Fitting a minibinder to a bacterial hydrolase

The target was a bacterial 1,4-dihydroxy-2-naphthoyl-CoA hydrolase. All structures and binding effects described here were predicted by computer, not measured in a lab.

Target sequence: MPRLVQSATHIMRDVSVAAAARVRWGECDLQGHAYYASYIPWFDLGREKFALDVGADYRKYQIATTDLYVRYHQPAKYLDELVIRTWAAAPGTLTYYYEIYRKNGGQLLAEARTVHAFVDAERGVLTKIPDDMHHAFVEFLESYRKRKNDPAPAEGSESCSVSAEHLPAGSPRKSGETS

The starting design was a 68-residue minibinder: DDDFLEFFQKLRGAFLREREDDDDDNTIVLIVRLIRIDGKFYYVIILFSDDEDPDSLYTAIYPASSRS

In silico complex, binder last:
């Protein structure tokens, strides 16, 4: 019987990290709107934070970005504060997914994905994620699930506090005041 | 990562496109793919609006860094 090998790729959207950035002068045109290319380093911030949180050491490998896909919804503007939400899909080809939100108002500005290949100097491009990186992703996911297994909050939707709050413009929820 | 940063610097120099219009139907798509031709690596760049004239398509090819 032939064995069909399917990528067991799982999109771990419920296990994501958040990085922050502020839109800078040099990233914008004369109208104060970020150039399309300015978003790409913001994706890098998210990917770096995910890799750090997972414990994956990119410096052990030669890695190339082979694909980038971006859908731009609304412009990021000078001095906007951004939240870059990032998650990954593995095993198989390493793919990262990104969403950039304006922190004030929670608008989705852009969404993206990047595909990465591991490069062997002798064999060229390798498409399979190394086993130790795969194991790091698995351990990260399992650790996240254990934290979610604390004595349950009310049943129903477990919102990961995705910034779904349409925060009223007036009374910000400062971290230093409530709790 | 050095490869991604180096790629961004080349991309920034190659094109600067302004984002305008707050129309929800006017979305822009960027696609970048690394390809190999005759043992050398290149980035193919495609930028288009999925609700505009197809003639608004932008395409470019740039050599990848020597690290590739």
């Amino acid at each position: 019987m032939p064995r069909l090998v399917q990528s067991a790729t799982h999109i771990m959207r419920d296990v994501s990290v958040a990085a922050a950035a502020r839109v800078r002068w040099g990233e914008c045109d004369l109208q104060g709107h970020a150039y399309y290319a300015s978003y790409i380093p913001w994706f890098d911030l998210g990917r770096e934070k995910f890799a750090l949180d997972v414990g994956a050491d990119y410096r052990k490998y030669q890695i190339a970005t082979t694909d980038l896909y971006v859908r731009y919804h609304q412009p990021a503007k000078y001095l906007d504060e951004l939240v870059i939400r990032t998650w990954a899909a593995a095993p198989g080809t390493l793919t990262y997914y990104y969403e950039i939100y304006r922190k004030n108002g929670g608008q989705l500005l852009a969404e993206a994905r990047t595909v990465h290949a591991f490069v062997d100097a002798e064999r060229g491009v390798l498409t399979k994620i190394p086993d130790d990186m795969h194991h790091a992703f698995v351990e990260f996911l399992e650790s996240y699930r254990k934290r979610k297994n604390d004595p349950a909050p009310a049943e129903g939707s477990e919102s990961c506090s995705v910034s779904a709050e349409h925060l009223p413009a007036g009374s910000p929820r400062k971290s230093g005041e409530t709790s | 990562d050095d490869d991604f940063l180096e790629f961004f610097q080349k991309l920034r120099g190659a094109f600067l496109r302004e984002r305008e219009d707050d129309d929800d139907d006017n979305t822009i798509v960027l696609i970048v793919r690394l390809i190999r031709i005759d043992g050398k690596f290149y980035y193919v760049i495609i930028l288009f609006s999925d609700d505009e004239d197809p003639d608004s398509l932008y395409t470019a090819i740039y050599p990848a860094s020597s690290r590739s």

Its first strand lay along a target strand, with binder I28, L30, V32 and L34 making backbone hydrogen bonds to target Y72, V70, L68 and T66, respectively. Binder R33 and D50 formed salt bridges with target D67 and R71, while the binder's first helix rested on the target's Y35 to P41 stretch. Each mutant was built on the best design so far, the template, and compared with it. Swaps always name binder residues.

1. The first mutant combined L11M, L16V and F41R. L11 had packed on target A37 and L16 on target Y35, while F41 only grazed target V125. Introducing the three brought a predicted decline in binding, so the template stayed. No reliable pose emerged. Reshaping two helix contacts may have loosened the fit, though the new charge could also have been responsible.

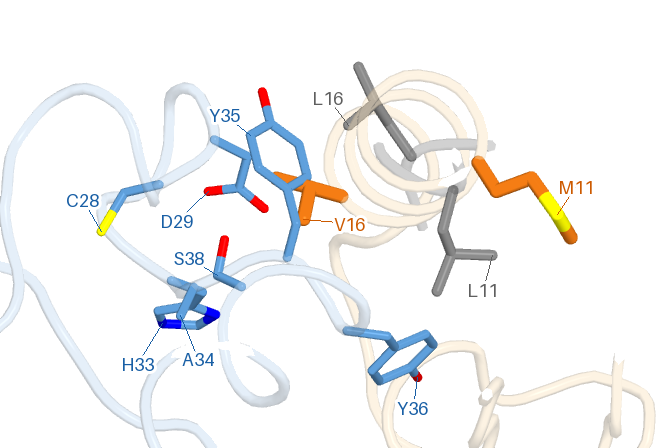
L16V and L11M overlaid on the template's pose near target Y35 and Y36, with old side chains gray, new ones orange and target residues blue. The close-ups each come from a single predicted structure, whose polar contacts are dashed; the text follows the consensus of the predictions, so the two can differ.

2. Next came F8L, T27V and I28L. F8 had rested on target A37, S38 and P41, T27 had hydrogen-bonded to target R71, and I28 had packed on target Y36 and Y72. The predicted verdict was a setback, and the swaps were dropped. The model could not place this mutant with confidence. Valine lacks threonine's hydroxyl, one possible cost among several.

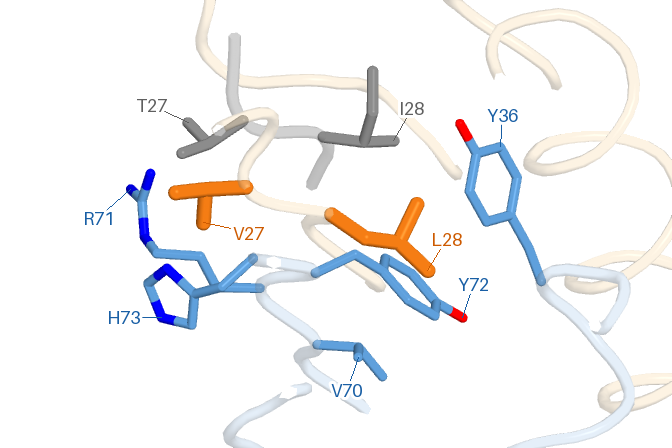
I28L and T27V overlaid on the template's pose near target Y36, R71 and Y72.

3. F8L and T27V were then tried without I28L, again altering the helix contact with target A37, S38 and P41 and the hydrogen bond to target R71. The pair was a predicted loss for binding and was discarded. The pose remained uncertain. Restoring I28 was not enough, but the two remaining swaps could not be told apart.

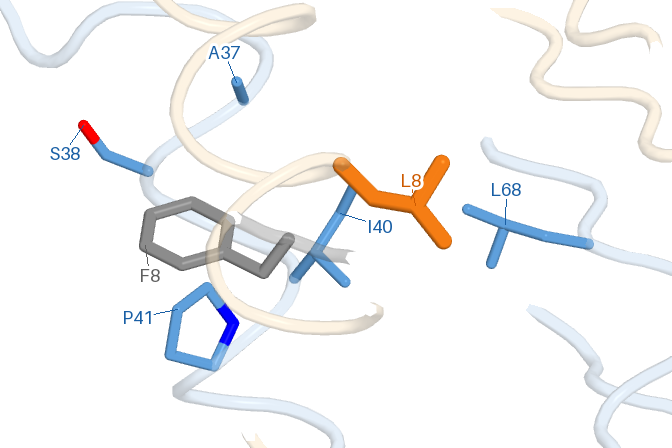
F8L overlaid on the template's pose near target A37, S38, I40 and P41.

4. This mutant paired E18Q with L30E. E18 had made a backbone hydrogen bond to target Y36, and L30 had both paired with and packed on target V70. With these swaps, modelled binding declined and the template stood. There was no trustworthy pose to inspect, but putting a charged glutamate against a hydrophobic valine was a plausible cause.

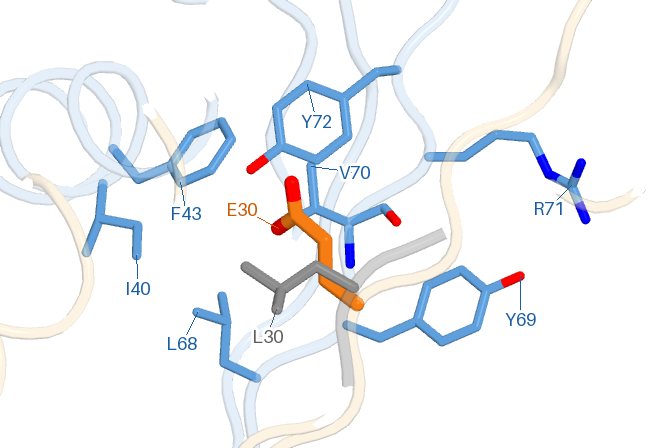
L30E overlaid on the template's pose near target I40, L68, V70 and Y72.

5. V32P and R33M changed neighbors in the binder's first strand. V32 had paired with and packed on target L68, and R33 had bridged to target D67. In summary, the prediction was a setback, and neither was kept. No clear binding arrangement appeared. Proline lacks the backbone NH used in strand pairing, and methionine cannot form a salt bridge, so either could have hurt.

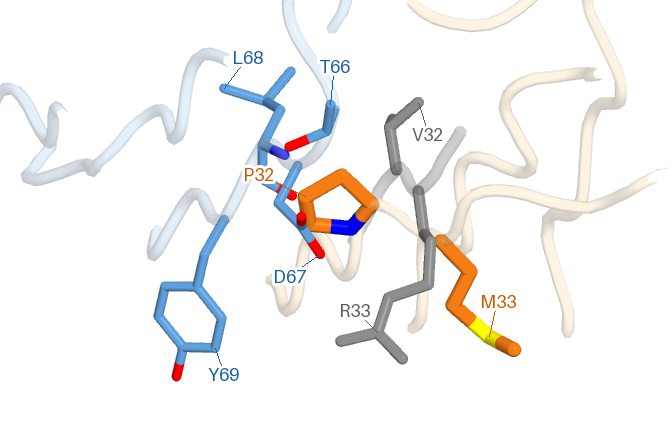
R33M and V32P overlaid on the template's pose near target D67 and L68.

6. R12F, V29I and S68Q came together. R12 had only brushed target A37, V29 had packed on target Y69 and R71, and S68 had no lasting contact. The trio was a predicted gain for binding and became the template. F12 packed on target Y36 and Y72, I29 kept valine's partners, and binder Q68 made a backbone hydrogen bond with target A64. The pose also shifted: binder Q9 picked up target Y35, and L16 moved from that tyrosine to target Y36. Binder L11 left target A37, and T27 lost its hydrogen bond to target R71. An aromatic ring against two tyrosines was an appealing explanation, although no swap was tested alone.

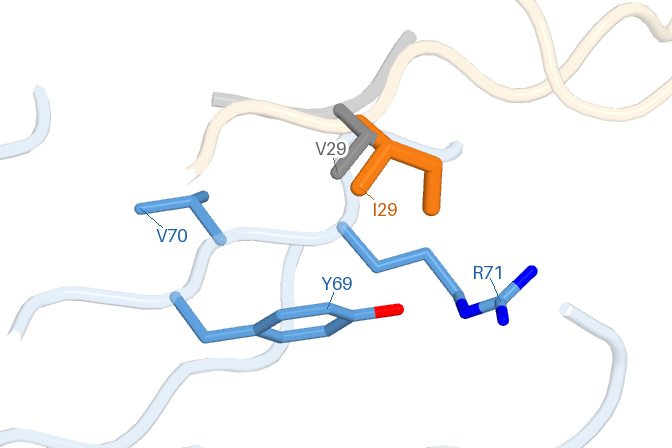
V29I beside target Y69, V70 and R71.

7. The next swaps were F12L and L30W. F12 had sat against target Y36 and Y72, and L30 against target V70. Introducing both gave a steep decline in predicted binding, and they were rejected. The model found no convincing pose. Leucine may have covered the tyrosines less well, tryptophan may have crowded the paired strands, or both.

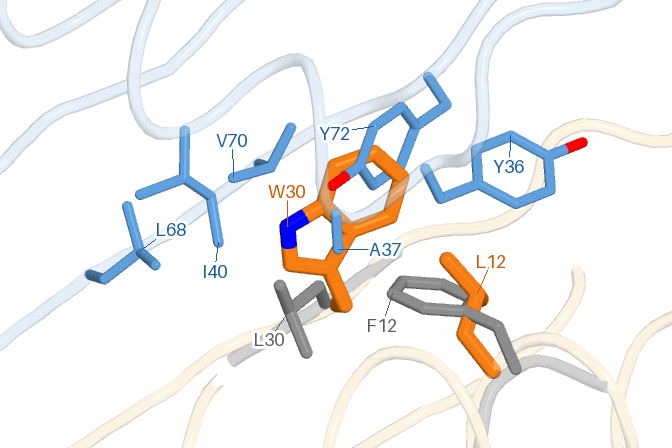
L30W and F12L overlaid on the template's pose near target Y36, V70 and Y72.

8. L5M was combined with L30F. L5 had made only glancing contact with target A37, I40 and P41, whereas L30 had packed on target V70. The computed result was a setback, leaving the template unchanged. The placement was again unreliable. Phenylalanine kept position 30 hydrophobic, so the result hinted that shape mattered too, though L5M could have contributed.

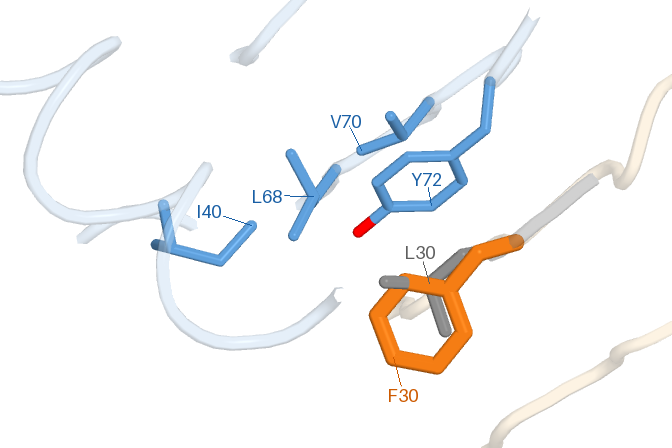
L30F near target I40, L68, V70 and Y72.

9. I28V and V32Y altered two strand-pairing residues. I28 had packed on target Y36 and Y72, and V32 on target L68. Together they were a large predicted loss for binding and went no further. No dependable pose was found. Trimming one side chain may have left a gap by the tyrosines, while enlarging the other may have pushed the strands apart.

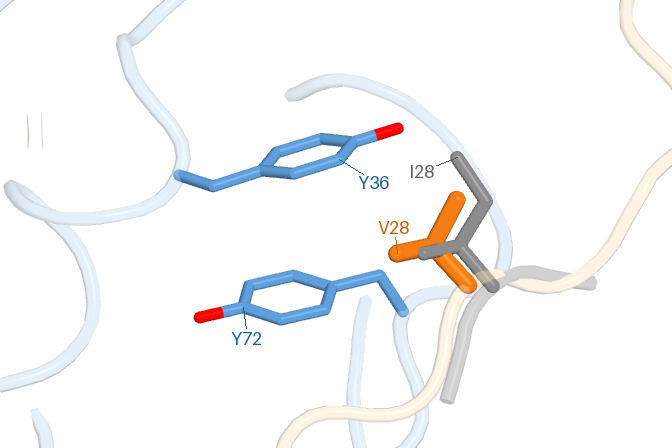
I28V near target Y36 and Y72.

10. This mutant carried L30G, R33I and D50E. The old residues had contacted target V70, D67 and R71, respectively, the latter two through salt bridges. With all three introduced, predicted binding fell sharply, so the template held. The model did not settle on a pose. Glycine removes a packing side chain and makes a strand more flexible, and isoleucine removes a charge, both likelier culprits than lengthening an acid.

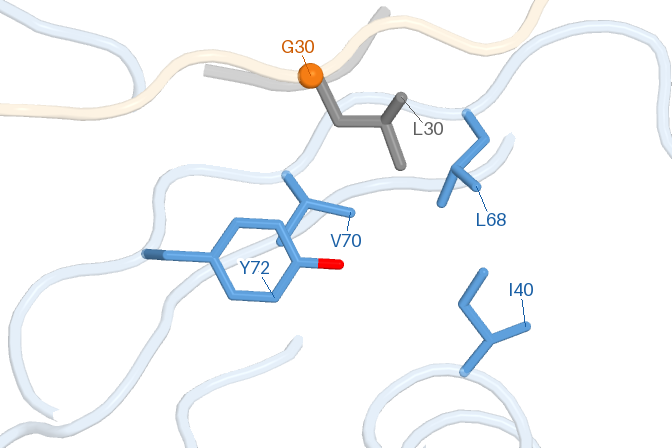
L30G overlaid on the template's pose near target I40, L68, V70 and Y72.

11. F8L returned, now with I35V. In this template F8 had packed on target I40, and I35 had no persistent target contact. The predicted verdict was a large improvement, and both swaps were carried forward. L8 only skimmed target A37 and I40, and V35 made no lasting contact, so the contacts did not explain the gain. The earlier F8L mutants had included T27V and preceded the pose shift, and either difference might have mattered.

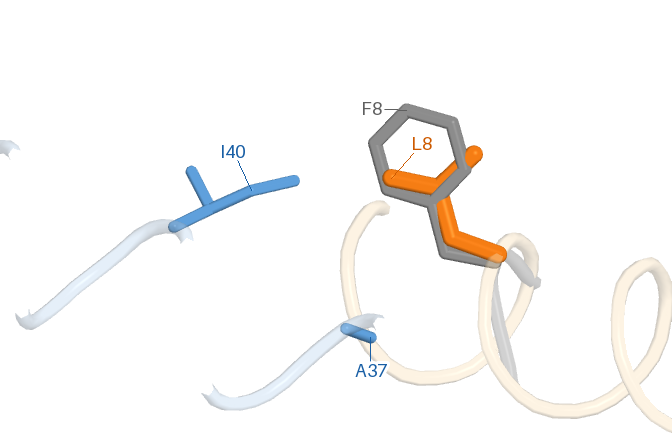
F8L beside target A37 and I40.

12. V44R was paired with D50E. V44 had no regular contact with the target, while D50 had bridged to target R71. The pair was a predicted gain for binding and joined the template. E50 kept the salt bridge, and R44 made no lasting contact. Glutamate's extra reach may have suited the arginine, but an indirect effect of V44R was also possible.

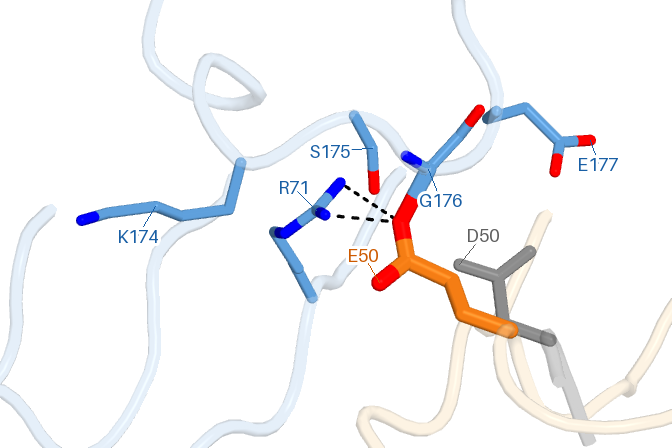
D50E near target R71 and the K174 to E177 stretch.

13. T27V, V32P and R33A followed. T27 had by now been packing on target R71, V32 pairing with target L68, and R33 bridging to target D67. Introducing them produced a steep predicted decline in binding, and they were set aside. No credible pose resulted. As in mutant 5, proline probably disturbed the strand pairing while the charge opposite target D67 was also removed.

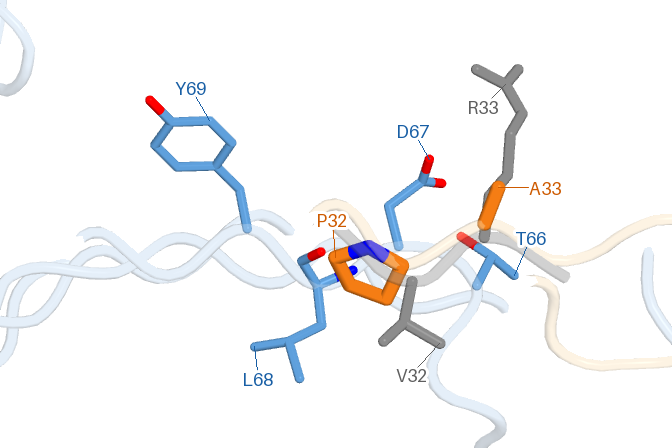
V32P and R33A overlaid on the template's pose near target D67 and L68.

14. D23T and N26D changed a binder loop. D23 had no consistent target contact, and N26 only brushed target Y72. In summary, the change was predicted to be about neutral, and the template was retained. T23 likewise made no lasting contact, and D26 still grazed target Y72, suggesting that these positions did little at the interface.

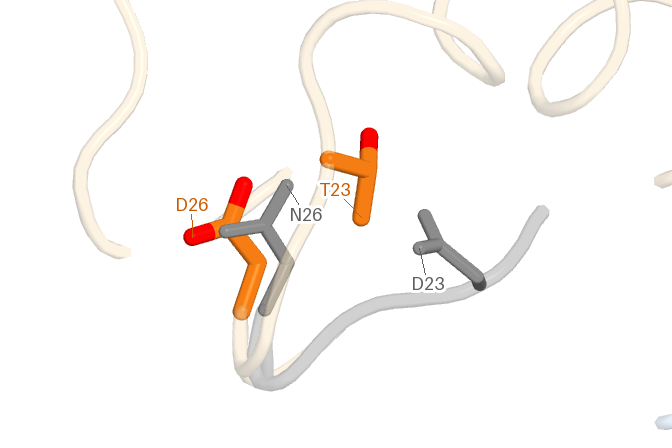
N26D and D23T, with no target residue close enough to be drawn.

15. L8A, R33Q and E50Y were tried together. L8 had lightly touched target A37 and I40, while R33 and E50 had bridged to target D67 and R71. The combination was a large predicted loss for binding and was not adopted. A8 just reached target A37, Q33 grazed target T66 and D67, and Y50 skimmed target R71. Losing both salt bridges was the likely cost, though the smaller alanine may have added to it.

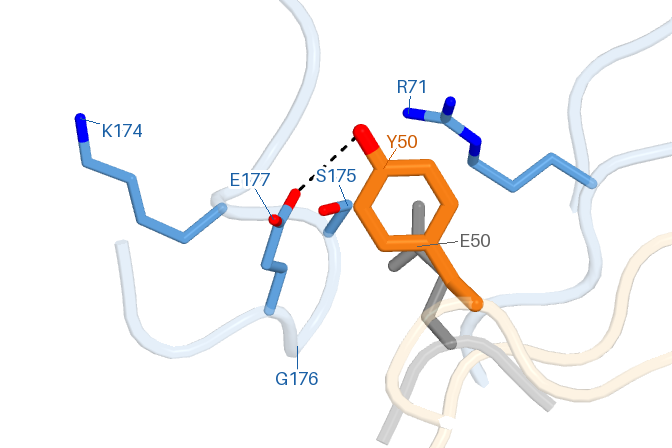
E50Y near target R71 and the K174 to E177 stretch.

The best design was mutant 12, carrying F8L, R12F, V29I, I35V, V44R, D50E and S68Q. It was predicted to bind far better than the start, with a confidently modelled interface.

Its sequence: DDDFLEFLQKLFGAFLREREDDDDDNTIILIVRLVRIDGKFYYRIILFSEDEDPDSLYTAIYPASSRQ

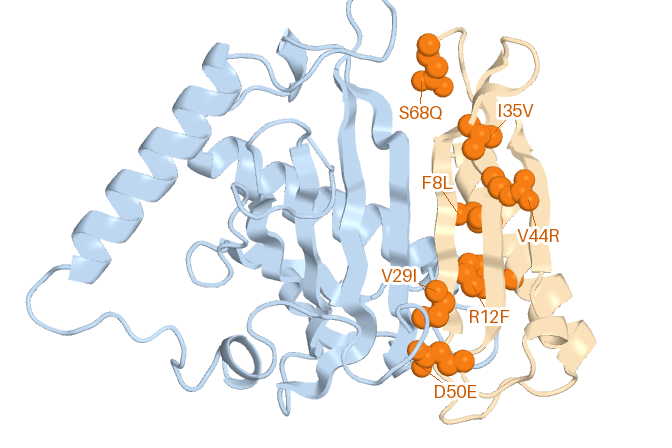
The whole complex, with the target pale blue, the binder pale orange and side chains that differ from the start as orange spheres.

So what did this target want? The predictions favored an unbroken binder strand paired with target T66 to Y72, carrying medium-sized aliphatic side chains: I28, L30, V32 and L34. Binder I29 and I31 covered target Y69, and opposite charges met the strand's charged residues, binder R33 facing target D67 and binder E50 facing target R71.

On the binder's helix, the favored arrangement put aromatic F12 against target Y36 and Y72, with L16 also on target Y36. Binder L5 packed on target I40 and P41, and Q9 on target Y35 and A37, while leucine sufficed at position 8.

The predictions argued against a charge, an aromatic ring or glycine at binder position 30, proline or tyrosine at 32, valine at 27, and giving up the salt bridges. Every mutant carried several swaps, so these were patterns across combinations, and none was established for a single swap.